# A minibinder for a group II truncated hemoglobin

The target was a group II truncated hemoglobin from Streptomyces.

Target sequence: MAGTTLEVTVTMYDHVGGEDALRRLAEAFHRAAVADPQIGRMFRYTGDAHVRHLTAYLVEVFGHGSAFTDEIGGFEHVKKMHADLRITDEQRERFVELMLAAADEVELPDDERFRTRFEEQLRRAAAITTRASRMSQEDLGTRHGTLGRWTW

Starting binder: MSDEEFERLFKKIINSSAFLDDIERELRAKGKLTPEARRKIRDMKSDARDYRRYKGGDLFKEKFFRALDFLLRVLR

Predicted complex (target, then binder):
Amino acid sequence: MAGTTLEVTVTMYDHVGGEDALRRLAEAFHRAAVADPQIGRMFRYTGDAHVRHLTAYLVEVFGHGSAFTDEIGGFEHVKKMHADLRITDEQRERFVELMLAAADEVELPDDERFRTRFEEQLRRAAAITTRASRMSQEDLGTRHGTLGRWTW
Amino acid sequence: MSDEEFERLFKKIINSSAFLDDIERELRAKGKLTPEARRKIRDMKSDARDYRRYKGGDLFKEKFFRALDFLLRVLR
């Protein structure tokens, strides 16, 4: 006797197509962001490393390993680079729009479950970084944490 | 500050602390090294160290521009 619920699920990383899919997403987003009249000024001075770091961030939050945390400073790096940037609500929404458009461009899975969850997690992460952008590095330095994981 | 001037000064800032040390010294001599100016200098130095550590990439140069522009205006 015993009904067993299915407890093992494919991570969002496996579902999305792994690192190659996330790298294509990061590349497409970066191109769009640099060209965008609303947010492109912030990205104008980033180099090729930004795509590599964003890819590592996405790989980790999608559930695969911890390279961004181990090698690129993790959540502390995210907080620090956004501190005092003072992201507006309009800029946050544009960031989300460009990321969703990039997901369409590189043909990430378009099933409703994935796209709903992807957008929810993207908006949650964007809200956290927007709030961090309105704080000083000193104030953020007293708030410790880890990267969230984007789960189902 | 012009974009060309910023790019030149940005390179100095990301490669060493010497330029920001000079700014700090000048602000102190003029009695203008406020807590805000000191925080901006400290934070830029910290961000520049991360830029070197992580081999570039993720710095939003816009906030460096704002901070440097602020400090240079105070020096005038």

All structures and effects on binding described here were computed predictions, plausible estimates rather than measurements.

## The binder's loop and flanking helices

Trial 1 changed D to E at loop position 58 and K to E at position 61 in helix 4. The variant showed a large loss of predicted affinity against the starting binder, the initial reference. Binder D58 had hydrogen-bonded to target H50, H53 and H77, and binder K61 to the backbone of target Y45. The variant could not be placed reliably, so its contacts were unknown, and neither change could be blamed alone.

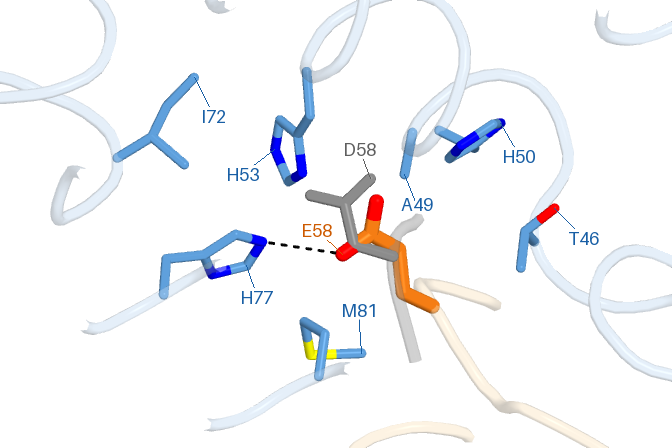
D to E at position 58 near target H50, H53 and H77, with the old side chain gray, the new one orange and target residues blue. Throughout, dashed lines are the polar contacts of just the one model drawn; the description keeps to bonds found in a majority of the models.

Trial 2 changed R to E at position 42 in helix 3 and K to M at loop position 55. The predicted effect was unfavorable for binding. Reversing the charge removed a salt bridge to target E138, a plausible cost, while position 55 only grazed the target with either side chain.

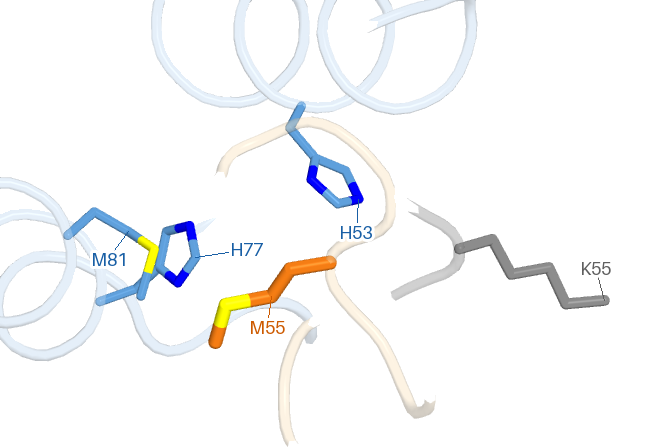
K to M at position 55, with the old binder laid onto the new pose near target H53, H77 and M81.

In trial 3, following a change of K to R at position 63 in helix 4, the modelled complex was less stable. Lysine had hydrogen-bonded to the backbone of target K80, M81 and A83. Arginine lost the M81 bond and lay against target D84 and L85, while binder D58 lost its bond to target H50. New contacts elsewhere apparently did not compensate.

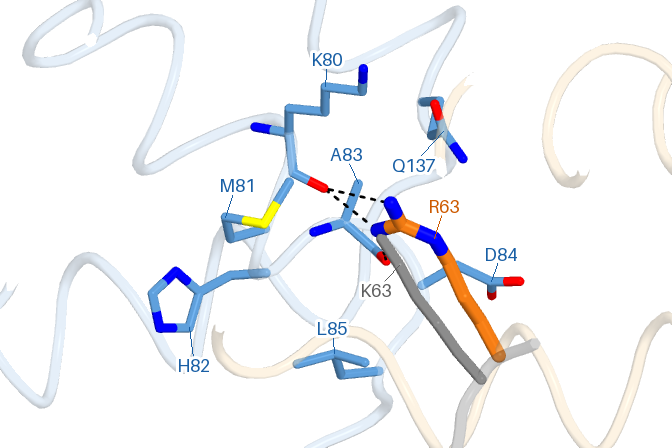
K to R at position 63, beside target K80 through L85.

Trial 4 changed D to N at position 69 in helix 4, and predicted binding went up. Neither residue held a steady contact with the target, so contacts did not explain the gain, although removing a negative charge may have improved the electrostatics. This variant became the reference.

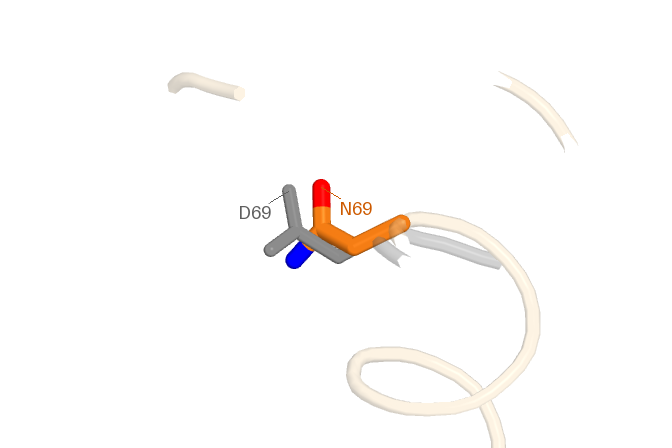
D to N at position 69, with no target residue close enough to draw.

Trial 5 changed F to W at position 10, D to F at position 43 and G to M at position 57. The variant suffered a large loss of predicted affinity. Position 10 in helix 1 stayed off the target, and binder F43 in helix 3 kept contact with target Q137 while removing a like charge near target D84. In the loop, binder M57 pressed against target H53, H77 and M81, and its neighbor D58 lost hold of H53. Replacing the flexible glycine may have disturbed the loop.

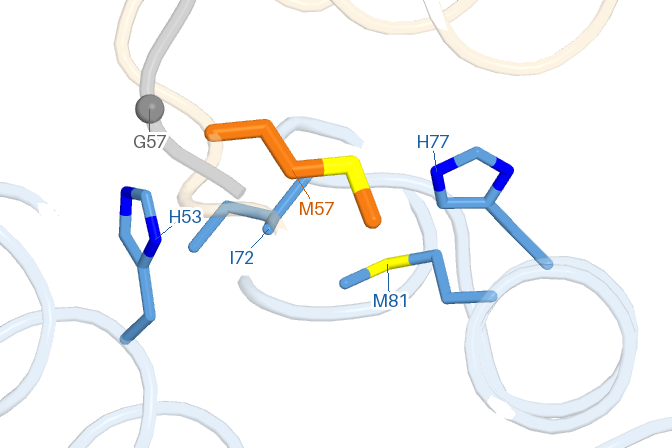
G to M at position 57, with the old binder laid onto the new pose near target H53, I72, H77 and M81.

Trial 6 changed D to L at position 50 in helix 3, G to S at position 57 and E to M at position 62 in helix 4. The computed effect was strongly unfavorable for binding. Binder D50 and E62 had formed salt bridges with target K80 and R41, respectively, which nonpolar replacements could not preserve. With no dependable placement of the variant, the cause remained uncertain.

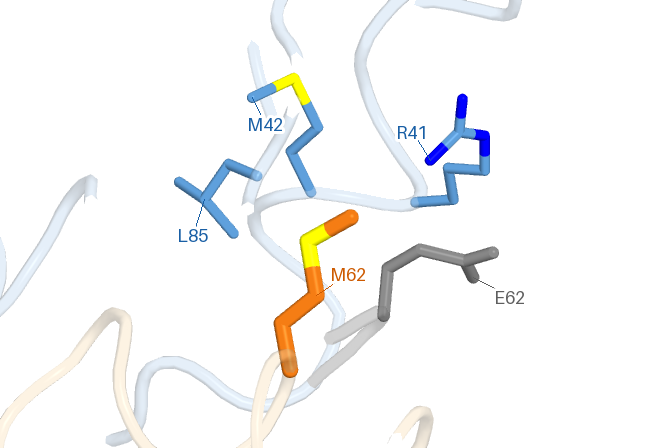
E to M at position 62, near target R41, M42 and L85.

## The target-facing side of helix 4

In trial 7, following changes of K to P at position 61 and E to Y at position 62, the complex was predicted to be more stable. Binder K61 had only brushed target M42 in the reference, whereas proline rested against target Y45. Tyrosine traded the salt bridge with target R41 for packing against R41, M42 and L85. Proline is often tolerated at the start of a helix, and the pair probably buried more nonpolar surface. Both entered the reference.

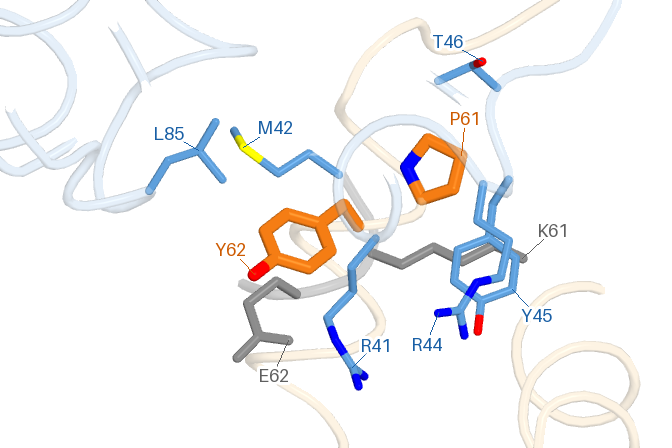
K to P at position 61 and E to Y at position 62, near target R41, M42, Y45 and L85.

Trial 8 changed A to S at position 18, I to V at position 23 and K to R at position 63. Predicted binding went down. The first two positions, in helix 2, lay off the interface. Arginine added hydrogen bonds to the backbone of target M81 and A83 but gave up lysine's bond to target Q137. Binder D3 also lost contact with target Y45, and binder R42 its salt bridge to target E138.

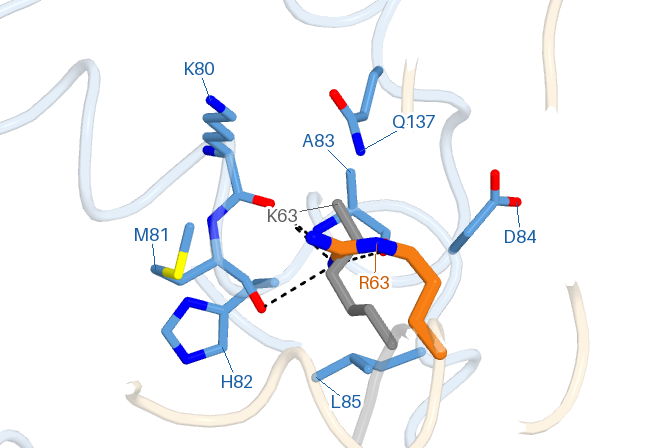
K to R at position 63, near target K80, M81, A83 and Q137.

Trial 9 changed F to L at position 60, giving approximate parity in predicted affinity. Phenylalanine had touched target H77, K80 and M81. Leucine retained only M81, while binder Y54 picked up contact with H77. The aromatic ring therefore seemed dispensable, though the reference kept it.

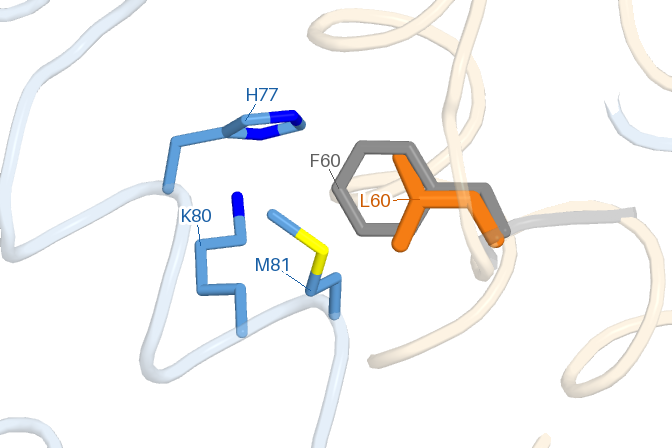
F to L at position 60, near target H77, K80 and M81.

Trial 10 changed A to V at position 37, K to R at position 63 and V to A at position 74. The expected effect on binding was unfavorable. Positions 37 and 74, in helices 3 and 4, made no lasting target contact. Arginine formed the same backbone bonds as in trial 8, and the same losses at target Y45, Q137 and E138 recurred, perhaps outweighing the gains.

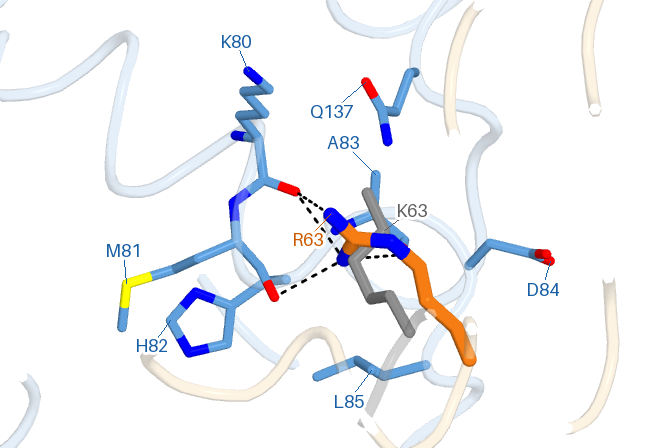
K to R at position 63, alongside target K80 through L85 and Q137.

In trial 11, following changes of I to Y at position 13, K to I at position 40 and K to R at position 63, the modelled complex was more stable. Arginine again bonded to the backbone of target K80, M81 and A83. This time the binder's D3 and R42 lost no contacts, and its R39 gained a salt bridge to target D84. Binder Y13 and I40, in helices 1 and 3, had no steady target contact but may have adjusted how the helices sat together. Given its earlier results, arginine could not be credited alone. All three changes passed into the reference.

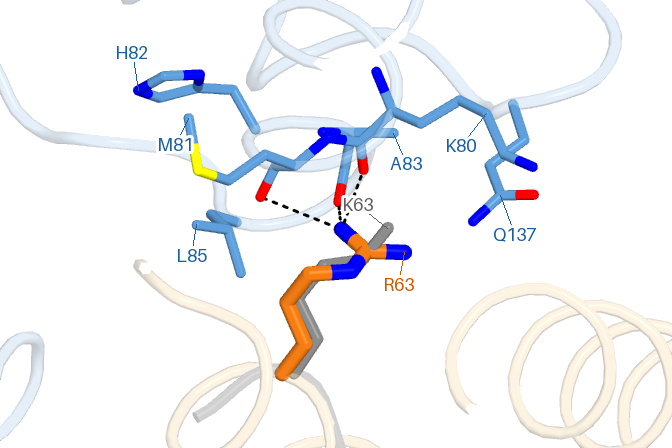
K to R at position 63, near target K80, M81, A83 and L85.

Trial 12 changed P to K at position 61, R to K at position 63 and R to V at position 66. Predicted binding fell sharply. Binder K61 still met target Y45, and binder K63 kept backbone bonds to target K80 and A83, though not M81. Binder R66 had bonded to the backbone of target D84 and lain against L85, both of which the short valine scarcely reached. That loss plausibly contributed, but was not tested separately.

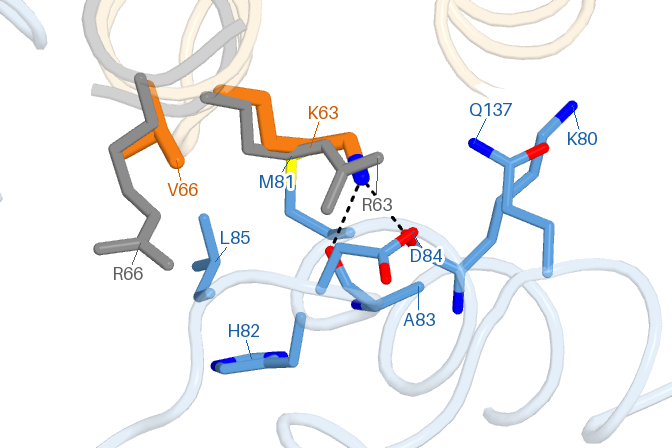
R to K at position 63 and R to V at position 66, beside target K80 through L85.

## The target's histidine cluster and the helices behind the interface

Trial 13 changed D to E at position 58 and F to W at position 60. The variant lost predicted affinity. Glutamate preserved the hydrogen bonds to target H53 and H77, but its packing shifted from target M81 to H50. Tryptophan kept M81 and lost H77, as binder Y54 also lost H77. The larger side chains may have fitted this region less closely.

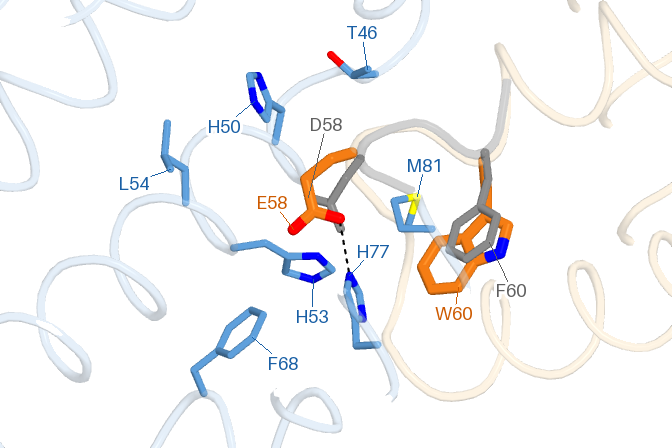
D to E at position 58 and F to W at position 60, near target H50, H53, H77 and M81.

Trial 14 changed I to S at position 14 in helix 1, with a strongly unfavorable effect on predicted binding. Neither side chain engaged the target, yet the interface shifted. Binder D47 lost its bond to target Q137, and binder Y54 left target E71 and moved its backbone bond from target H53 to R52. A small polar residue may have weakened the binder's internal hydrophobic packing.

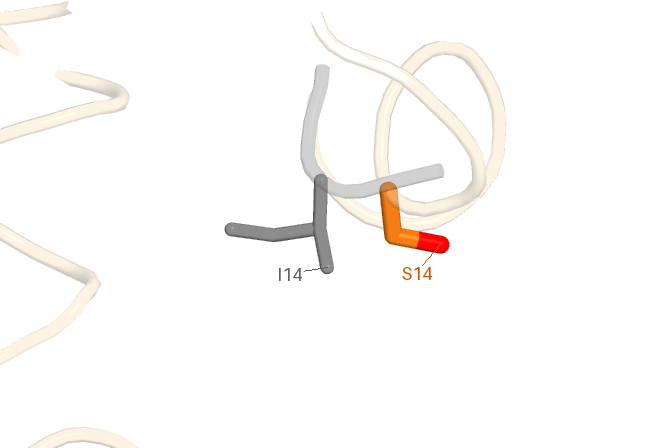
I to S at position 14, with the old binder laid onto the new pose and no target residue near enough to draw.

In trial 15, following changes of D to Y at position 58, L to M at position 59 and R to K at position 63, the computed complex was less stable. Tyrosine made broad contact with target F43, T46, H50, M81 and H82, but lacked aspartate's hydrogen bonds to target H53 and H77. Methionine, next along the loop, exchanged target F43 for L85, and lysine lost the backbone bonds to target M81 and A83. The added packing apparently could not replace the polar contacts.

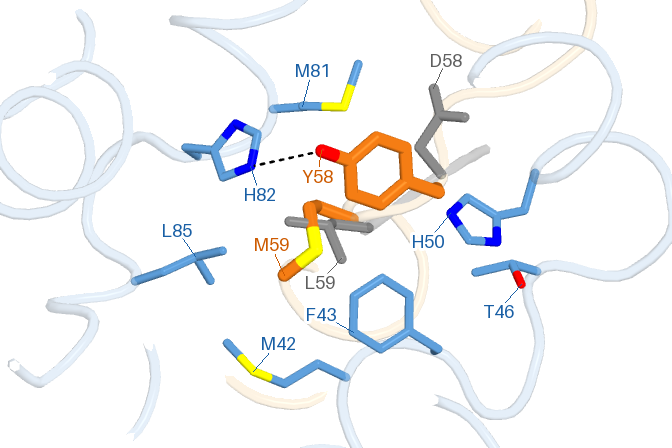
D to Y at position 58 and L to M at position 59, near target M42, F43, H50, M81 and H82.

Trial 16 changed A to T at position 67 in helix 4, and predicted binding dropped steeply. Neither residue had a steady target contact, but binder Y54 lost contact with target E71 and G73, and binder F60 with target H77. The branched threonine, larger and less suited to a helix, may have distorted the binder from within.

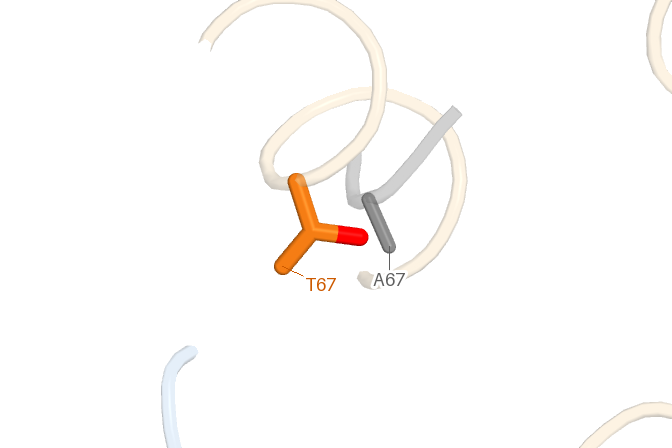
A to T at position 67, with no target residue close enough to draw.

## The whole interface

The best design came from trial 11 and was predicted to bind far better than the start. It carried Y13, I40, P61, Y62, R63 and N69, and its interface was modelled with confidence.

Final binder: MSDEEFERLFKKYINSSAFLDDIERELRAKGKLTPEARRIIRDMKSDARDYRRYKGGDLFPYRFFRALNFLLRVLR

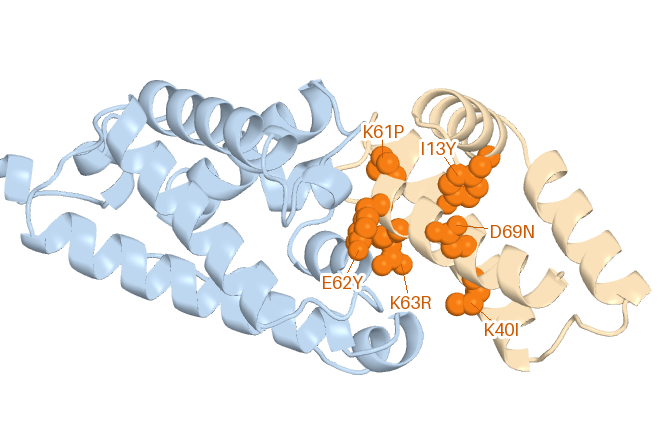
The final complex, with the target pale blue, the binder pale orange and side chains that differ from the start as orange spheres.

The predictions favored a short acidic residue at binder position 58, bonded to target H53 and H77, beside a leucine at 59 nestled against target M42, F43, M81 and H82. Position 60 accepted phenylalanine or leucine against target M81. Proline at 61 and tyrosine at 62 were favored as a pair, covering target Y45, R41, M42 and L85.

Around this center, the preferred design used long basic side chains at 63 and 66 to reach the target backbone between K80 and D84, although arginine at 63 came out ahead only alongside binder Y13 and I40. Binder D50 and R39 complemented the charges of target K80 and D84, and neutral asparagine was preferred to aspartate at 69.

The predictions disfavored combinations that enlarged binder G57 or D58, reversed the charge at 42 or shortened R66. They also strongly disfavored serine at 14 and threonine at 67, suggesting that the interface depended on the binder's own packing as well as on the residues that touched the target.